Engineer: How does a binder grip a greasy helix bordered by charged residues? That is the problem at this site on an Apple domain-containing protein from unclassified Rotaria, and our binder is a nanobody, numbered sequentially along its chain.

Target: MMMLLMVDSEFQYLNLSSQPLATNTVTNIRQCQMMCVIQEQCRTINFHESTNQCELFADTPGNGGVISTRFGTKAMVTIDGTRIPAG

Starting nanobody: QVQLVESGGGLVQAGGSLRLSCAASGSISSILVMGWYRQAPGKERELVAAIFTGDDDTYYADSVKGRFTISRDNAKNTVYLQMNSLKPEDTAVYYCAAKLHGSYRLYWGQGTQVTVSS

A model of the two together, with the target as the first chain:
Amino acid sequence: MMMLLMVDSEFQYLNLSSQPLATNTVTNIRQCQMMCVIQEQCRTINFHESTNQCELFADTPGNGGVISTRFGTKAMVTIDGTRIPAG
Amino acid sequence: QVQLVESGGGLVQAGGSLRLSCAASGSISSILVMGWYRQAPGKERELVAAIFTGDDDTYYADSVKGRFTISRDNAKNTVYLQMNSLKPEDTAVYYCAAKLHGSYRLYWGQGTQVTVSS
């Protein structure tokens, strides 16, 4: 997998006027993850288990937002370390 | 640095079936995910289905679940979209897309027209 999972965690923007790239209802966290991976801008997701809501974000923890504890939610963040530097 | 070539589009009556193919060439060993998008006239391009090369896990848009199936031929670097129970609302240009490891960029095919008549 190309994303890091954080259980009972939620990504939240520091700037309250910032909004996710998309919010969708999906069947499971794998579907939420796939929606993010296939998109050029997506970096972080929240998956809310009680509602099957999938939120996609362009930003990562420490770069516009933070991870907070939220039971019943899972966050996943892309791993930039999969890129190979040019030199 | 991949090239994607779609085929299999055409005109079909409602309730009919079509199978789209997407053949990948170039730096194909670097492909992480392949999928299908579609764009109807006057609408934004939307993701239809995707398949990951690592574990063959799949995604489908709600509008096509149960009717469309994405699959791949491991030996040929080809991805298929089997479209069954076609509806007029499925009329669109269907684009193959791929994402390579080490990049967030998507590569696109030229598209293939699917037209579903009532």

Analyst: The target's helix offers Met34, Met35, Val37 and Ile38 for packing, with Arg30, Glu40 and Arg43 nearby. Every structure and outcome here is computed, not measured.

Engineer: Each trial modifies the baseline, the best design so far. Are the binder swaps K99L and Y104W a help or a hindrance?

Analyst: A predicted hindrance. In CDR3, Lys99 hydrogen-bonds to the backbone of target Val37 and Gln39, and Tyr104 lies against target Arg43. Leucine's side chain cannot form those bonds, which may matter, but the variant has no reliable pose to check.

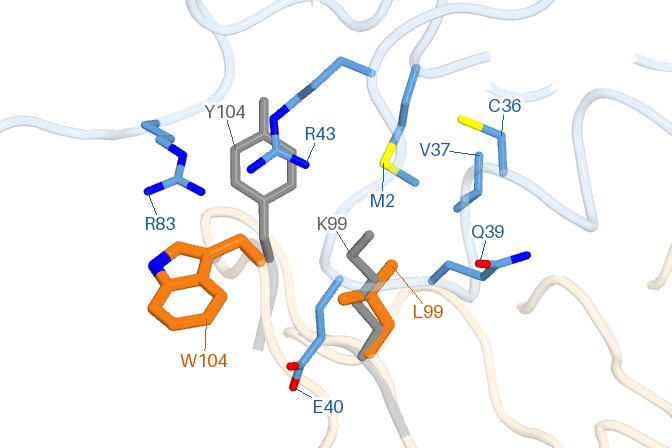
K99L and Y104W overlaid on the earlier pose near target Val37, Gln39 and Arg43, with old side chains gray, new ones orange and target residues blue. Each close-up shows one of several predicted models, with close polar atoms joined by dashes; the text follows the consensus of the predictions, so the two can differ.

Engineer: Might Y59H with L106K bind more poorly?

Analyst: Yes, poorer binding is expected. Tyr59 in CDR2 covers target Gln31, Met34 and Met35, while Leu106 in CDR3 meets target Ile38 and Glu40. The new contacts are uncertain, but more polar side chains probably suit these greasy patches less.

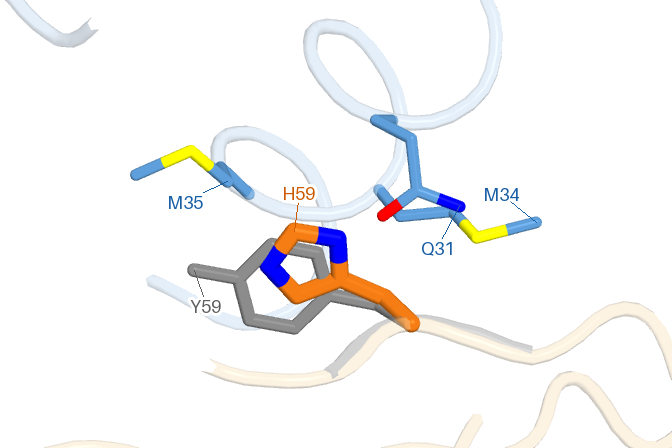
Y59H overlaid on the earlier pose by target Gln31, Met34 and Met35.

Engineer: L32Y and Y104Q: good idea or bad?

Analyst: Bad; predicted binding drops. Leu32 in CDR1 rests on target Met2. Tyrosine adds bulk there, while glutamine removes the ring beside target Arg43. With no dependable pose, either could be responsible.

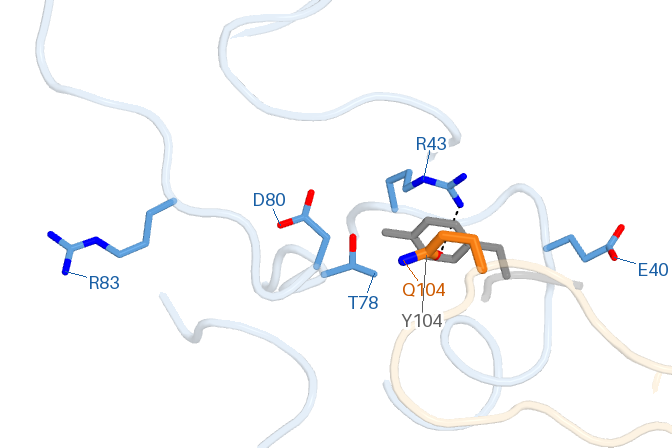
Y104Q near target Glu40, Arg43 and Thr78.

Engineer: Does binding go down after L32E and D57S?

Analyst: Yes, it is predicted to fall, and placement becomes uncertain. Glutamate puts a charge where leucine met target Met2. In CDR2, serine cannot keep Asp57's salt bridge to target Arg30. Their effects are inseparable here.

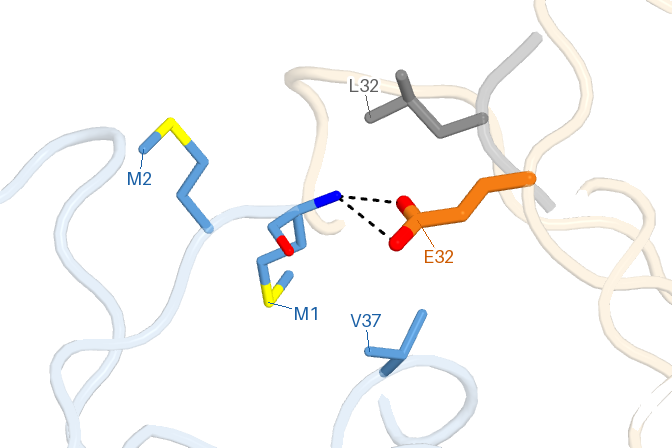
L32E near target Met1, Met2 and Val37.

Engineer: How do Y59L and S103T affect the favourability of binding?

Analyst: It goes up in the model, so both enter the baseline. Leu59 covers target Gln31, Met34 and Met35 as tyrosine did, perhaps fitting the flexible methionines better. Position 103 in CDR3 shifts from grazing target Arg83 to grazing Thr82. The gain comes despite binder Thr58 losing its backbone hydrogen bond to target Gln31.

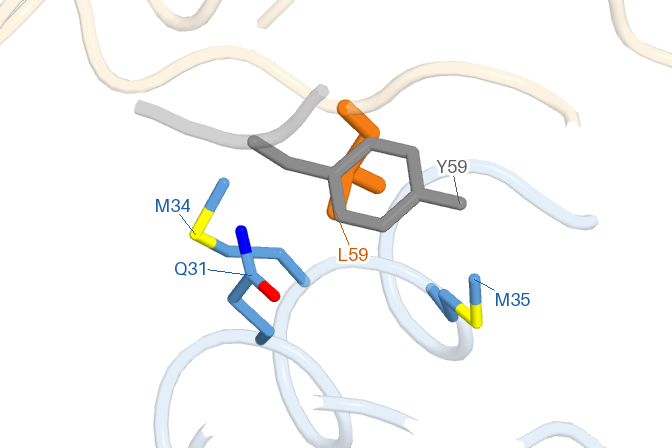
Y59L beside target Gln31, Met34 and Met35.

Engineer: Do L32I and L106V tighten or loosen the complex?

Analyst: They loosen the modelled complex greatly, leaving no trustworthy pose. In this baseline, Leu32 rests on target Val37, and Leu106 both packs against target Glu40 and makes a backbone hydrogen bond to it. Shorter, beta-branched valine may sit poorly there.

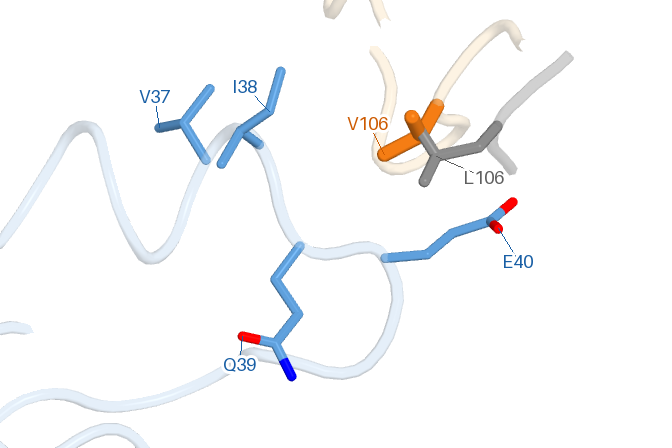
L106V near target Ile38, Gln39 and Glu40.

Engineer: What is your verdict on A50M with D57S?

Analyst: A large predicted hindrance. Little Ala50 in CDR2 sits against target Ile38, so methionine may crowd it, while serine again forgoes the salt bridge to target Arg30. The pose is too uncertain to confirm either explanation.

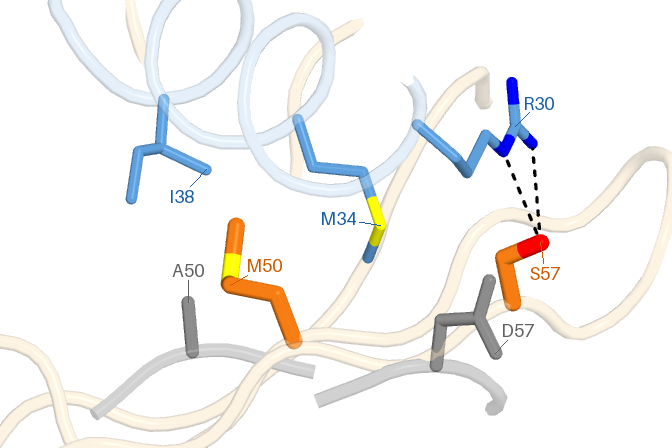
A50M and D57S near target Arg30, Met34 and Ile38.

Engineer: Might L32I with V33I weaken binding?

Analyst: No, much better binding is expected, and both are carried forward. In CDR1, Val33 met only target Ile38, whereas Ile33 also reaches Met34 and Val37. Its extra carbon plausibly fills space along the helix, since Ile32 only brushes target Met2 and Val37, though neither swap is isolated. Binder Phe52 and Asp57 also gain packing against target Arg30, with Asp57 leaving Met34.

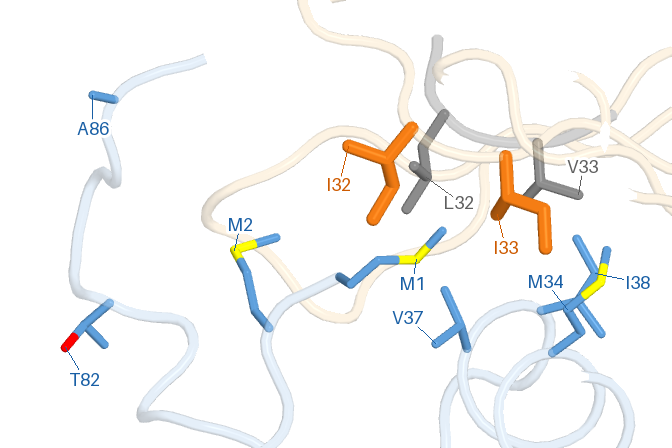
L32I and V33I near target Met2, Met34, Val37 and Ile38.

Engineer: Are L59R and L106Y a good idea?

Analyst: No, predicted affinity drops sharply. Arginine brings charge to the target's methionine patch, and tyrosine brings a broad ring where leucine fitted against target Ile38 and Glu40. Either might clash, but no convincing pose emerges.

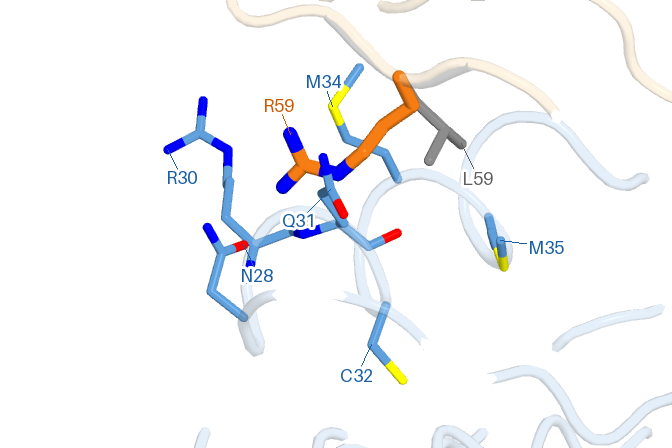
L59R overlaid on the earlier pose near target Arg30, Gln31, Met34 and Met35.

Engineer: After K99I and G102V, does binding fall?

Analyst: Yes, steeply in the prediction, with the pose unresolved. As with leucine earlier, isoleucine lacks the amine that bonds to the target backbone. Gly102 only skims target Gly81 and Thr82, but valine could restrict how CDR3 bends.

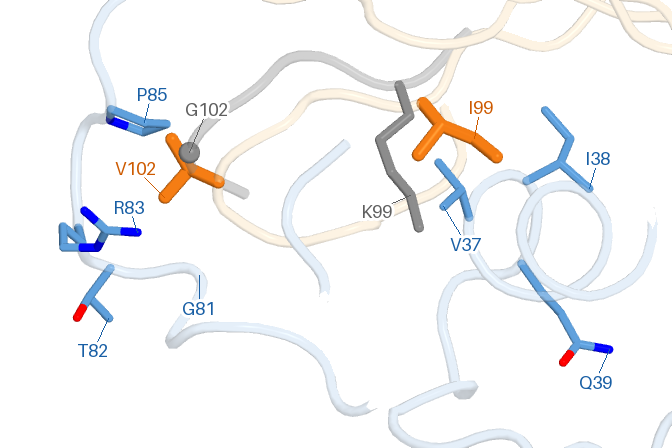
K99I and G102V overlaid on the earlier pose near target Val37, Gln39, Gly81 and Thr82.

Engineer: What do G35P and L106A do to the favourability of binding?

Analyst: It goes far down in the model, and placement is unreliable. Gly35 in CDR1 lies just within reach of target Ile38, and proline could distort the backbone there. Alanine removes most of the side chain with which Leu106 meets target Ile38 and Glu40.

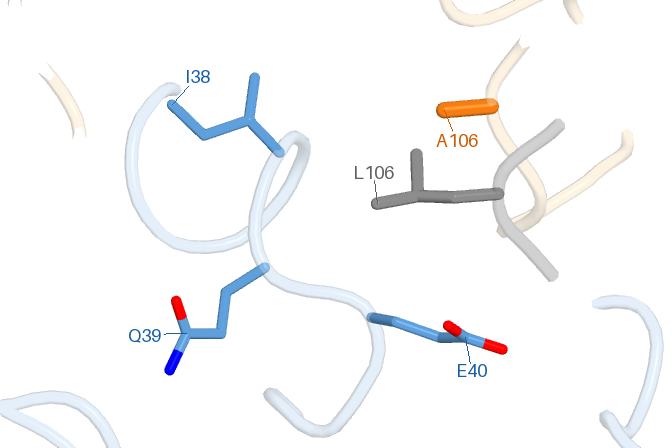
L106A near target Ile38, Gln39 and Glu40.

Engineer: Is the complex tighter or looser with D57G and L59Y?

Analyst: Much looser, as computed. Gly57 loses the salt bridge and packing with target Arg30 and only grazes Met34. Tyr59 meets the same target residues as leucine. The lost contacts, a floppier CDR2 or the returning ring could each contribute.

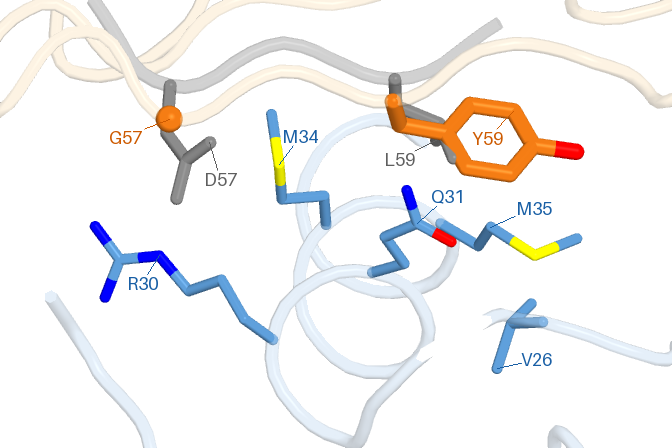
D57G and L59Y near target Arg30, Gln31, Met34 and Met35.

Engineer: Do G35Y and L106F help or hinder?

Analyst: They are predicted to hinder greatly. Both put rings near target Ile38, where glycine needed almost no room and leucine already packed. Crowding is plausible, though there is no firm pose to show it.

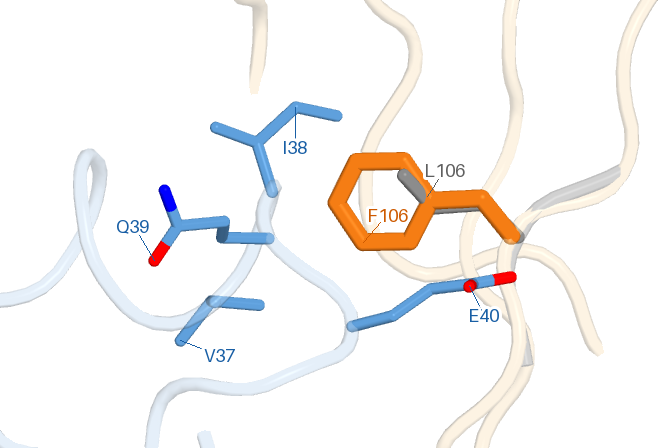
L106F overlaid on the earlier pose near target Val37, Ile38 and Glu40.

Engineer: Might D55W with H101T bind more poorly?

Analyst: Yes, far poorer binding is expected. In CDR2, Asp55 forms a salt bridge to target Arg30, while tryptophan finds no lasting contact. In CDR3, His101 packs against target Ile84, while threonine merely brushes Met2. Binder Thr58 regains its bond to target Gln31, but Phe52 loses target Val37 and Lys99 loses its bond to target Gln39, suggesting a wider shift.

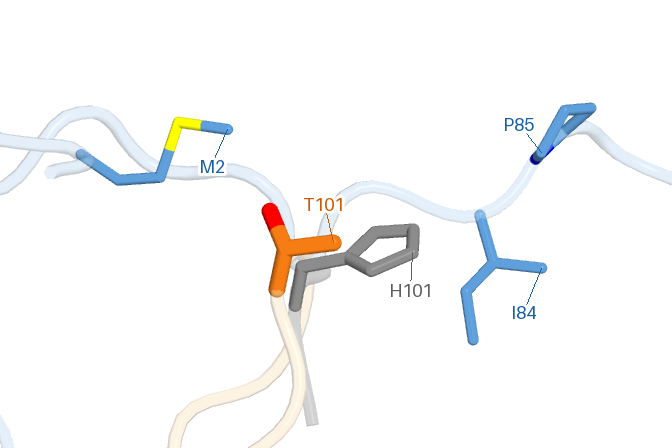
H101T near target Met2, Ile84 and Pro85.

Engineer: D57S with A97P: good idea or bad?

Analyst: Good; predicted affinity rises, and both join the baseline. Ser57 gives up the salt bridge and only grazes target Arg30 and Met34, so that bridge appears dispensable. Pro97 lightly touches target Ile38, where alanine had no stable contact. Binder Ala50 gains packing on that residue as framework Tyr37 loses it. Proline may brace the base of CDR3, but these contacts don't clearly explain the gain.

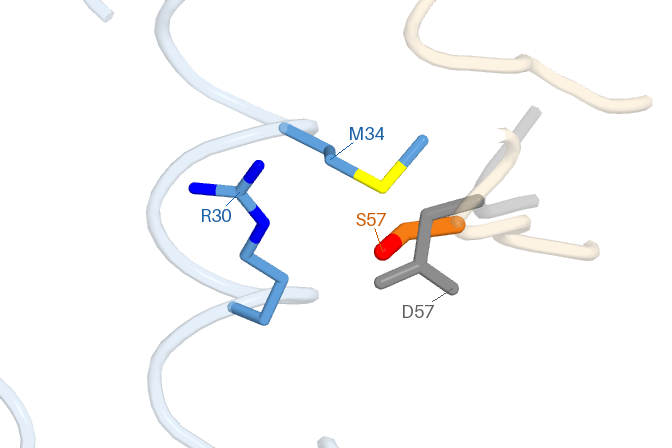
D57S near target Arg30 and Met34.

Engineer: Does binding go down with S57A and L59Y?

Analyst: Yes, it is predicted to fall. Both positions keep the same target neighbours, but binder Ala50 no longer packs against target Ile38. Tyrosine at 59 is again on the weaker side of a comparison, hinting that leucine fits better, though always alongside another swap.

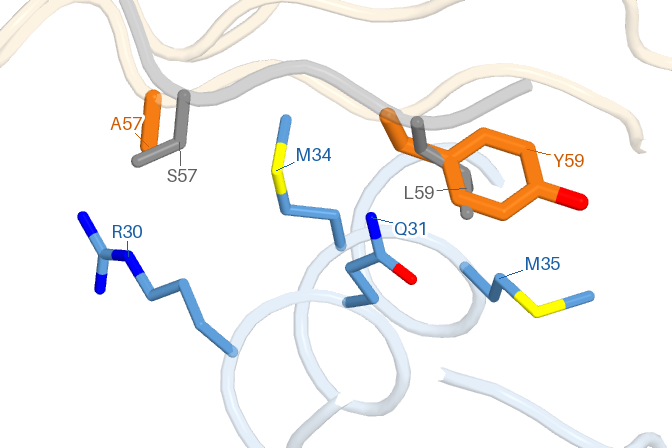
S57A and L59Y near target Arg30, Gln31, Met34 and Met35.

Engineer: Which design comes out best?

Analyst: The one carrying L32I, V33I, D57S, Y59L, A97P and S103T. It has a confidently modelled interface and is predicted to bind far better than the start.

Final nanobody: QVQLVESGGGLVQAGGSLRLSCAASGSISSIIIMGWYRQAPGKERELVAAIFTGDDSTLYADSVKGRFTISRDNAKNTVYLQMNSLKPEDTAVYYCPAKLHGTYRLYWGQGTQVTVSS

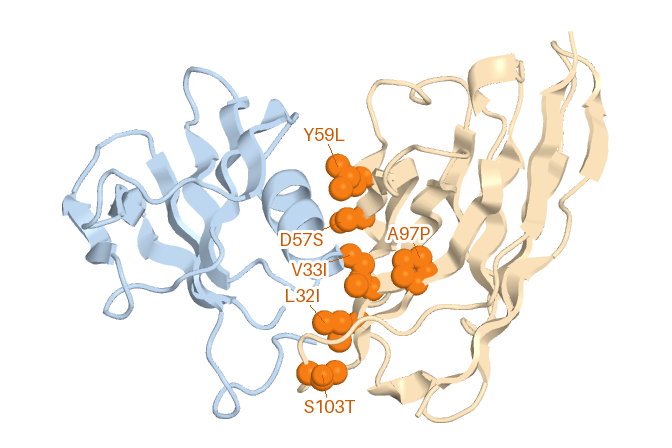
The whole final complex, with the target pale blue, the binder pale orange and side chains that differ from the start as orange spheres.

Engineer: So what does this target want from a binder?

Analyst: The predictions favor closely fitted hydrophobic side chains along its helix. Binder Ile33 spans target Met34, Val37 and Ile38, Leu59 covers the methionine patch, and Phe52 lays a ring along the helix. Leu47, small Ala50 and Leu106 surround target Ile38.

They also favor keeping the polar anchors: binder Asp55's charge against target Arg30, and hydrogen bonds from Lys99 and Tyr37 to the target backbone. At the edge, binder Tyr104 packs against target Arg43 and bonds to Thr78. Position 57 can manage with serine.

Since all swaps come in pairs, the cautions are inferences. The predictions lean against bulk at binder positions 35 and 50, positive charge at 59, hydrophobic replacements for Asp55 or Lys99, and every tested substitute for Leu106.